Nanobody substitutions at a MobA/VirD2-like nuclease domain

A glutamate stands out from a loop at the edge of this site, its negative charge next to a patch of leucine and isoleucine where a strand meets a helix. The target is the MobA/VirD2-like nuclease domain-containing protein of Enterobacterales, possibly just one domain of it, and the binder is a nanobody of 118 residues. All the structures and binding effects described here are computed predictions, with no laboratory measurement behind them.

Target sequence: MKGMQKIKRGKSFAGVAQYALKPGAHHKCDPVVIGGNMLGDSALELVAEFDRSKQLRPDVQKPIWHNSLRLPQGESLTNEQWKRIADDYMKRMGFGDTHLRCYVLHDDQAGQHIHIIVVV

Starting nanobody: QVQLVESGGGLVRPGGSLRLSCAASGSEHEFFMRGWYRQAPGKQRELVARIFGVDIINYADSVKGRFTISRDNAKNAVYLQMNSLKPEDTAVYYCNAGDFFGDGWDYWGQGTQVTVSS

Folding the sequences together gives this model.
Amino acid sequence: MKGMQKIKRGKSFAGVAQYALKPGAHHKCDPVVIGGNMLGDSALELVAEFDRSKQLRPDVQKPIWHNSLRLPQGESLTNEQWKRIADDYMKRMGFGDTHLRCYVLHDDQAGQHIHIIVVV
Amino acid sequence: QVQLVESGGGLVRPGGSLRLSCAASGSEHEFFMRGWYRQAPGKQRELVARIFGVDIINYADSVKGRFTISRDNAKNAVYLQMNSLKPEDTAVYYCNAGDFFGDGWDYWGQGTQVTVSS
């Protein structure tokens, strides 16, 4: 089903970030970080940022939540529109401002979608 | 069970106006995404207008400046105000509702005919 949540089982942050930012042969352009509250815009930078945050509370387990939001085929939005949608979605899902998150935009033959990666 | 019911279609002369309404029933769920599509005979169905959340709106180029989508969450309804209608706007108009998550985001109405003819 279009728009269905995609939950990644047993994934590390590094695995999810690398998956979301991996270039694909079917993409119009490379995946790009368009929003969130993390500073990195590559998988390596995001992983480093996550690792630094984990060192602050090493005894606390921080599960990774991953979802993708897909537009119907033939539709598109600007990066700013996507950022506003993802921010609103995070509020609807009940995530607070302090949960680390990044939004990665994909544009492939099935249409545009974003990956929302959240450190719970 | 969710049902979308369109109304407001009809026959109108070029330059006229119509207002389409779409009511959602069978759920108190507020859909994040609401939209209008149309399909003329022999053509593929195309997006007319879509609204995400409160105020993020996307229009087809062919209707910009003439059509306005709006929603009323208290009534669980979405509207399409169609002004300056042209013969090429003749089509069956479908409303659409969904969310970006779960199985329920892709609901469609039965359609309402709009005919623009002199």

Numbering runs sequentially along each chain and follows no antibody scheme. The glutamate is the target's Glu75, approached at the start by framework residues Tyr37 and Leu47 and by Arg50 of CDR2. CDR1 and CDR2 lie against the target helix running from Gln81 to Met93, while CDR3 reaches the strand around Leu69 and the target's N-terminal segment. Each design is made from, and compared with, the best so far, which we call the baseline.

Design 1. Phe52Tyr adds a hydroxyl to a CDR2 ring that rests against the target's Leu71, Leu77 and Ile85. The predicted effect is neutral, and the baseline stays. Tyrosine keeps those contacts and hydrogen bonds to Glu75, while the binder's Phe100 picks up the target's Trp82. The extra bond may be worth little because the hydroxyl must shed water to reach a carboxylate that already has partners.

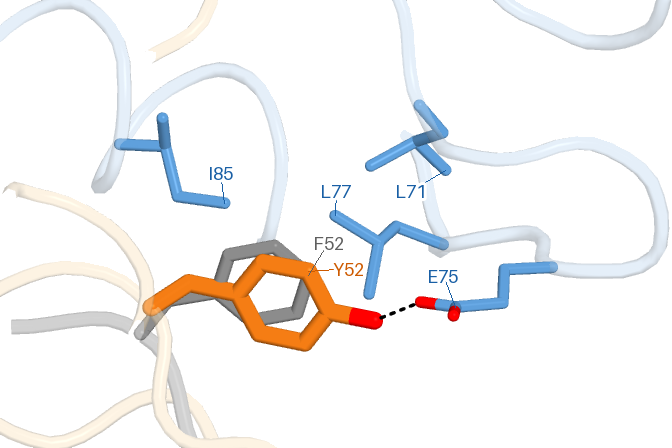
Phe52Tyr beside target Leu71, Glu75, Leu77 and Ile85, with the old side chain gray, the new one orange and the target's residues blue. Here and below, any dashes link polar atoms that lie close in one sampled model; the description keeps to bonds found in a majority of the models.

Design 2. Trp105Asp replaces a large CDR3 ring, which leans on the target's Pro72, with a small acid. The substitution is predicted to be harmless, but it brings no gain and is not kept. Aspartate makes no lasting contact with the target, so the meeting of tryptophan and proline seems to be a dispensable one.

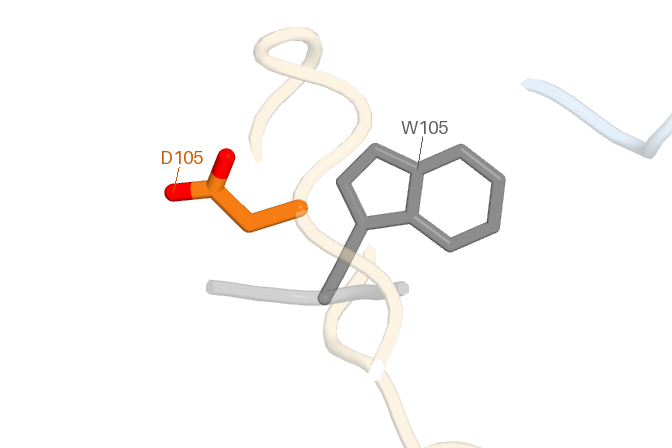
Trp105Asp, with the old binder laid onto the new pose and no target residue near enough to draw.

Design 3. Phe32Glu puts a charge in CDR1, where the phenylalanine lies across Ile85, Asp88 and Arg92 of the target helix. This design ranks lower. No reliable pose emerges, so there are no new contacts to interpret. Glutamate could in principle pair with Arg92, but it would also sit near Asp88 and cover Ile85 poorly, which may explain the loss.

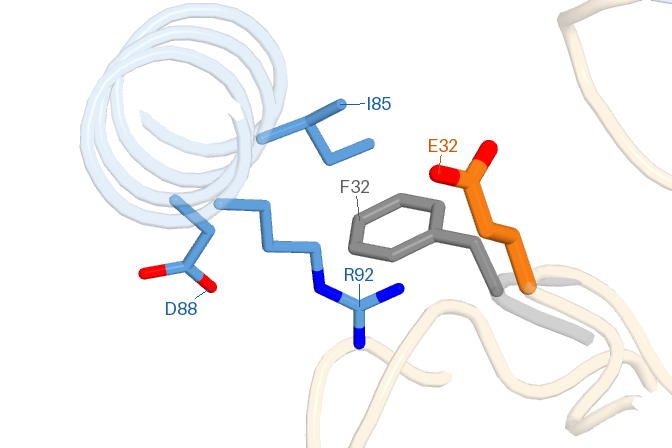
Phe32Glu with the target's Ile85, Asp88 and Arg92.

Design 4. Phe32Val and Phe100Ile exchange two rings for smaller, branched side chains. Phe32 covers the helix as before, and Phe100, in CDR3, touches the target's Leu69 and Ile85. The result is expected to be a weaker binder, and again its placement is uncertain. Both replacements are hydrophobic, which suggests that size and shape matter too, although we cannot divide the blame between them.

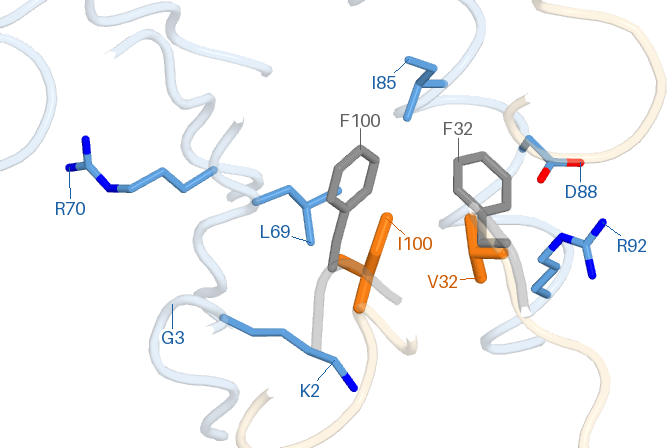
Phe32Val and Phe100Ile, with target residues including Leu69, Ile85, Asp88 and Arg92.

Design 5. Ile56Val trims a single carbon from a CDR2 side chain nestled among the target's Gln81, Arg84 and Ile85. The predicted effect is positive, and this becomes the baseline. Valine touches the same residues, and the backbone of the binder's Val54 gains a hydrogen bond to Asp88. Perhaps the shorter side chain lets the loop settle more comfortably against the helix.

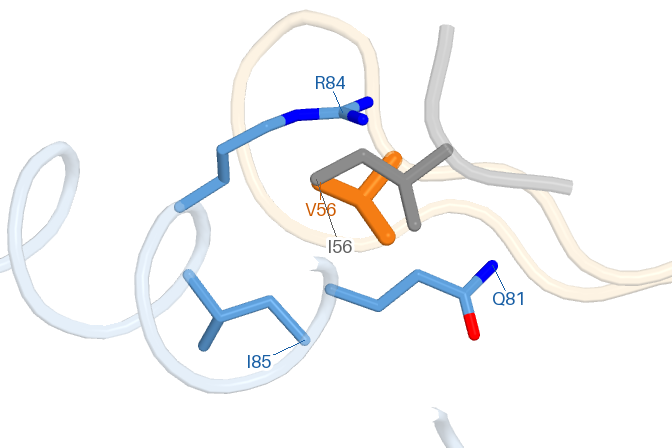
Ile56Val against the target's Gln81, Arg84 and Ile85.

Design 6. Phe100Gln and Asp106Glu both alter CDR3. In the new baseline Phe100 sits against the target's Leu69 and Tyr89, whereas Asp106 has no consistent partner on the target. The pair ranks far lower, and the complex cannot be placed with confidence. Losing the ring from a hydrophobic surface is a plausible cause, but the longer acid could also disturb the loop, and this design alone cannot separate the two.

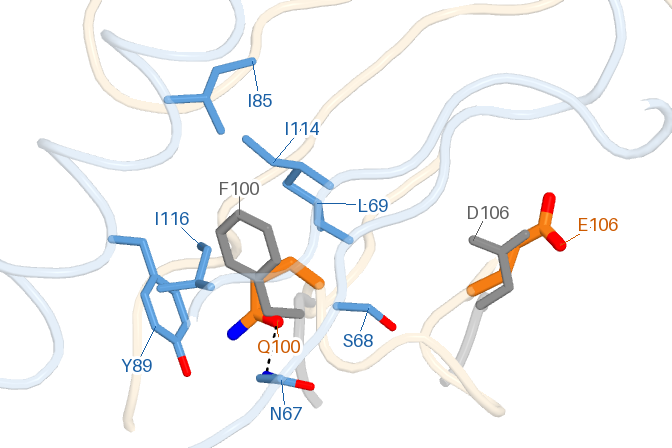
Phe100Gln and Asp106Glu, with target residues including Asn67, Leu69, Ile85 and Tyr89.

Design 7. Phe32Pro removes the ring that now spans the target's Ile85, Asp88, Tyr89 and Arg92, and Phe101Thr replaces a CDR3 ring that only grazes Met4. Together they are predicted to be harmful. The nanobody shifts, leaving Pro32 just brushing Arg92 and Thr101 against Gly3. Phe100 gains a main-chain hydrogen bond with the target's Arg70, but Leu47 leaves Glu75, Asn58 leaves Leu77, and the bond from Val54 to Asp88 disappears. Uncovering the helix is a likely cost, though neither substitution is tested alone.

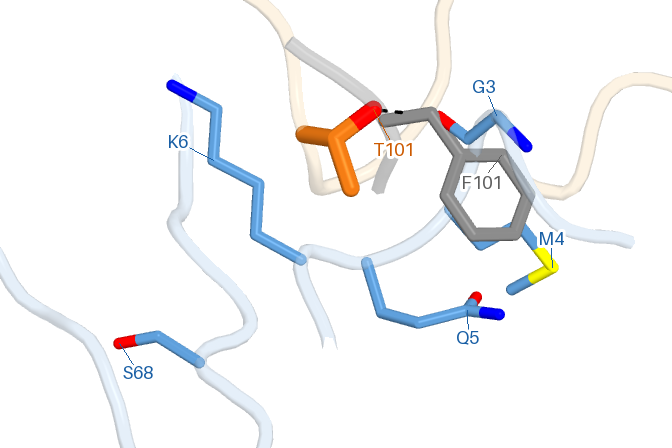
Phe101Thr near target Gly3, Met4, Gln5, Lys6 and Ser68, with the old binder laid onto the new pose.

Design 8. Phe100Gln is now made by itself, replacing the ring next to the target's Leu69 and Tyr89. It ranks lower than the baseline. Gln100 stays against Tyr89 and makes a backbone hydrogen bond with Asn67, but loses Leu69, and the binder's Asn58 slips off Leu77. In this setting the polar contact apparently does not repay the lost packing. The drop is milder than in design 6, which hints that Asp106Glu adds a penalty there, for reasons the contacts do not reveal.

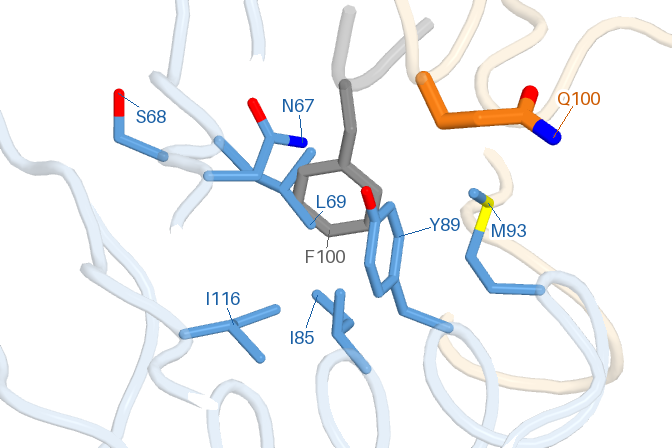
Phe100Gln among target residues including Asn67, Leu69, Tyr89 and Met93.

Design 9. Arg50Asn shortens and neutralizes the CDR2 residue that forms a salt bridge with the target's Glu75. The predicted effect is negative. Asparagine hardly reaches the glutamate, and although Tyr37 now presses against it, Asn58 loses Leu77. Position 50 probably needs a side chain long enough to engage the carboxylate.

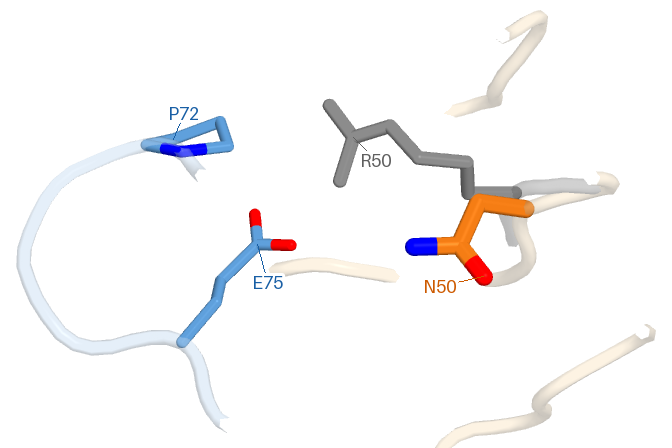
Arg50Asn with the target's Pro72 and Glu75.

Design 10. Phe100Ser puts a very small polar side chain in place of the ring touching the target's Leu69 and Tyr89. We expect a weaker binder from this one. Serine retains Leu69, which Phe32 now also touches, but the contact with Tyr89 is gone. It seems too short to span the space between strand and helix.

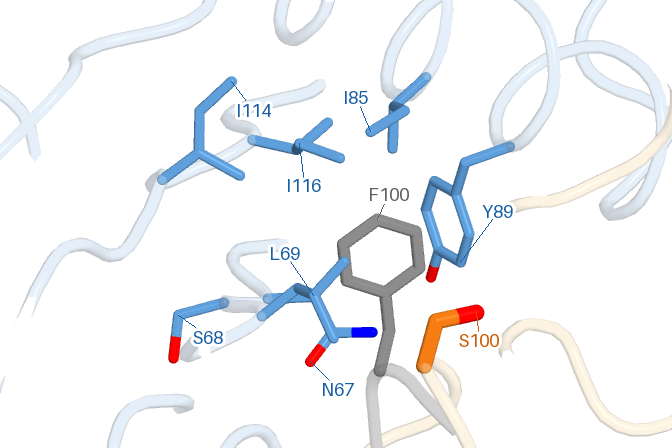
Phe100Ser with target residues including Asn67, Leu69, Ile85 and Tyr89.

Design 11. Phe100Leu offers the same target residues, Leu69 and Tyr89, an aliphatic side chain in place of the ring. The substitution is predicted to be harmful, so the baseline remains design 5. Like serine, leucine holds Leu69 and misses Tyr89. Each single replacement here keeps only one side of what phenylalanine bridges, suggesting that reach and shape count for more than hydrophobicity alone.

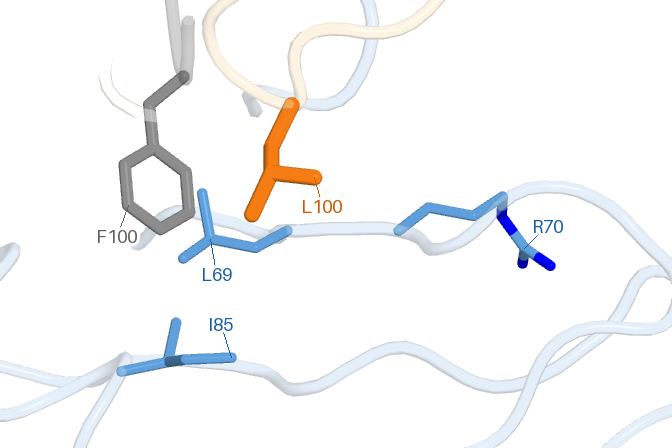
Phe100Leu near target Leu69, Arg70 and Ile85, with the old binder laid onto the new pose.

Design 12. Val54Gly is combined with Phe100Gln. Val54, in CDR2, rests on the target's Asp88 and bonds to it through the backbone, while Phe100 bridges Leu69 and Tyr89. This design ranks higher, and both substitutions enter the baseline. The pose shifts, with Gly54 only skimming Arg84 and Asp88. Gln100 lies against Tyr89 and makes backbone hydrogen bonds with both Asn67 and Tyr89, and the backbone of Phe101 bonds to the target's Lys6. Phe32 leaves Arg92 and takes up Leu69, while Asn58 loses Leu77. Since glutamine alone ranks lower on the same baseline, the glycine makes the difference, perhaps by allowing a pose that suits Gln100. Glycine is never tested alone, so we cannot say whether it needs the glutamine.

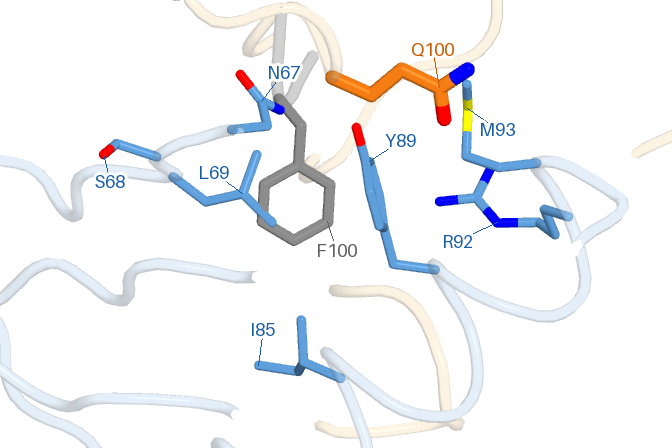
Phe100Gln with target residues including Asn67, Leu69, Tyr89, Arg92 and Met93.

Design 13. Met33Ile swaps a flexible CDR1 side chain, which reaches the target's Pro72, for a shorter, branched one. The predicted effect is negative. Isoleucine finds no stable contact, and the nanobody moves. Phe32 slides from Leu69 back to Asp88, Tyr89 and Arg92, and the hydrogen bonds from Tyr37 to Glu75 and from Gln100 to Asn67 are lost. Methionine's length and flexibility may help hold the baseline orientation.

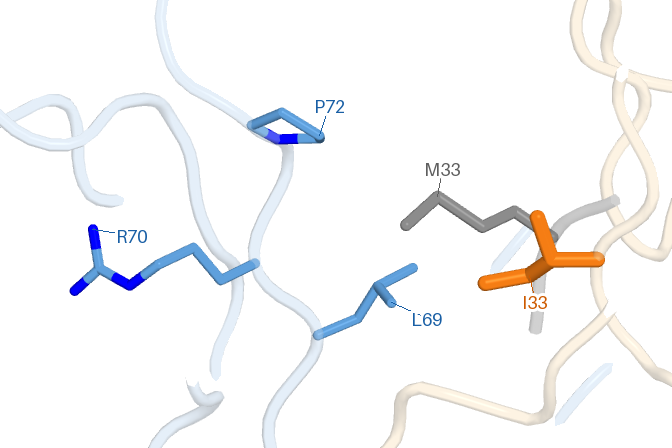
Met33Ile beside the target's Leu69, Arg70 and Pro72.

Design 14. Phe32Tyr adds a hydroxyl to a ring that now sits among the target's Leu69, Trp82 and Ile85. It is expected to be a weaker binder than the baseline. Tyrosine keeps Leu69 and Ile85, trades Trp82 for Tyr89 and Arg92, and hydrogen bonds to the backbone of Ile85. Meanwhile Met33 loses Pro72 and Gln100 loses its bond to Asn67. Accommodating the hydroxyl seems to unsettle the neighbors, and together with the earlier replacements this points to a preference for a large, wholly nonpolar ring.

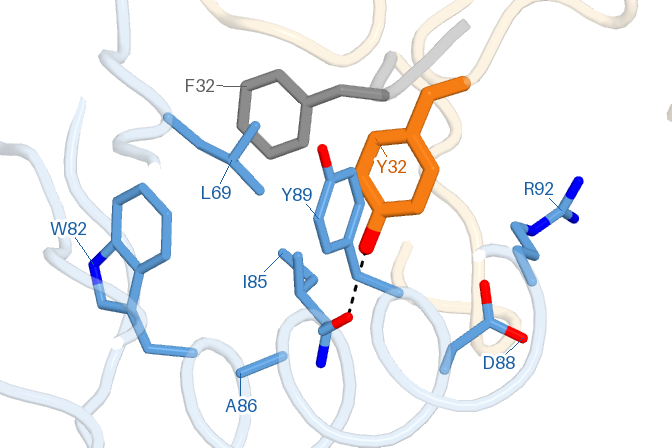
Phe32Tyr with target residues including Leu69, Trp82, Ile85, Tyr89 and Arg92.

Design 15. Arg50Tyr puts a neutral aromatic residue in place of the salt bridge to the target's Glu75. The design ranks about level with the baseline, which is retained. Tyr50 hydrogen bonds to Glu75 and lies against it, Leu71 and Pro72, while Phe32 gains Asp88, Tyr89 and Arg92. Against that, Met33 loses Pro72, Phe52 loses Leu77 and Tyr37 loses its bond to Glu75. Set beside the asparagine of design 9, this suggests that a long hydrogen-bond donor with added packing can stand in for the charge.

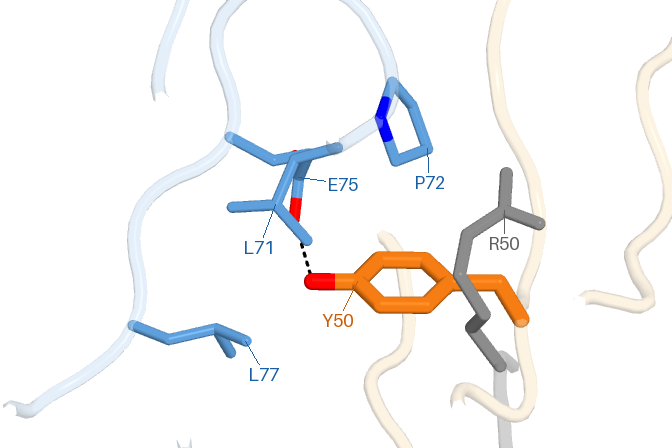
Arg50Tyr with the target's Leu71, Pro72, Glu75 and Leu77.

Design 16. Gly53Tyr introduces a large side chain in CDR2, where glycine makes only glancing contact with the target's Ile85 and Asp88. The substitution is predicted to be helpful and is carried forward. Tyr53 spreads over Asp88, Tyr89 and Arg92, although Gln100 no longer rests against Tyr89. These are helix residues that Phe32 covered before it moved toward Leu69, so the new ring probably fills a vacant surface.

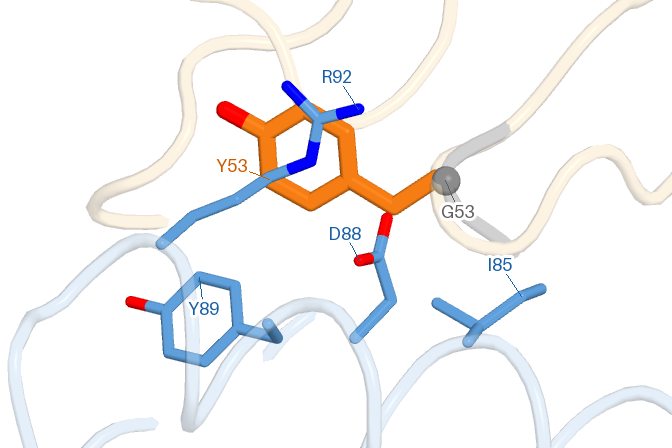
Gly53Tyr against the target's Ile85, Asp88, Tyr89 and Arg92.

Design 16 is the best overall, carrying Gly53Tyr, Val54Gly, Ile56Val and Phe100Gln. It ranks far higher than the starting nanobody, and its interface is predicted with confidence.

Final nanobody: QVQLVESGGGLVRPGGSLRLSCAASGSEHEFFMRGWYRQAPGKQRELVARIFYGDVINYADSVKGRFTISRDNAKNAVYLQMNSLKPEDTAVYYCNAGDQFGDGWDYWGQGTQVTVSS

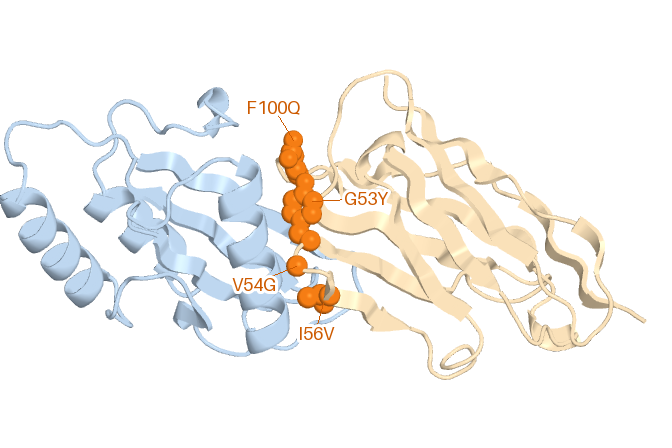
The whole final complex, with the target pale blue, the binder pale orange and the side chains that differ from the start as orange spheres.

For this target, the predictions favor aromatic cover over the strand and helix: Phe32 on the target's Leu69, Phe52 on Leu71, Leu77 and Ile85, and Tyr53 on Asp88, Tyr89 and Arg92. Beside those rings they favor small residues, with Val56 against Gln81, Arg84 and Ile85, and Gly54 bonding through its backbone to Asp88. The target's Glu75 is best met by a long hydrogen-bond donor at binder position 50, arginine or tyrosine, and Pro72 by the flexible Met33.

In CDR3, the predictions favor glutamine at position 100, bonding with Asn67 and Tyr89, only in company with Gly54. With Val54, phenylalanine ranks above glutamine, serine and leucine. The final model also places Phe101 against the target's Gly3, Lys6 and Met93, with salt bridges from Glu30 to Lys2 and from Asp103 to Lys6, though none of these is tested individually. The binder's Arg71 sits near the target's Arg92, a possible repulsion that also goes untested.

The changes to avoid, by these predictions, are a charge or hydroxyl at position 32, a short side chain at 50 and a branched one at 33. A new hydrogen bond is not enough by itself, since tyrosine gains one at both 32 and 52 without ranking higher.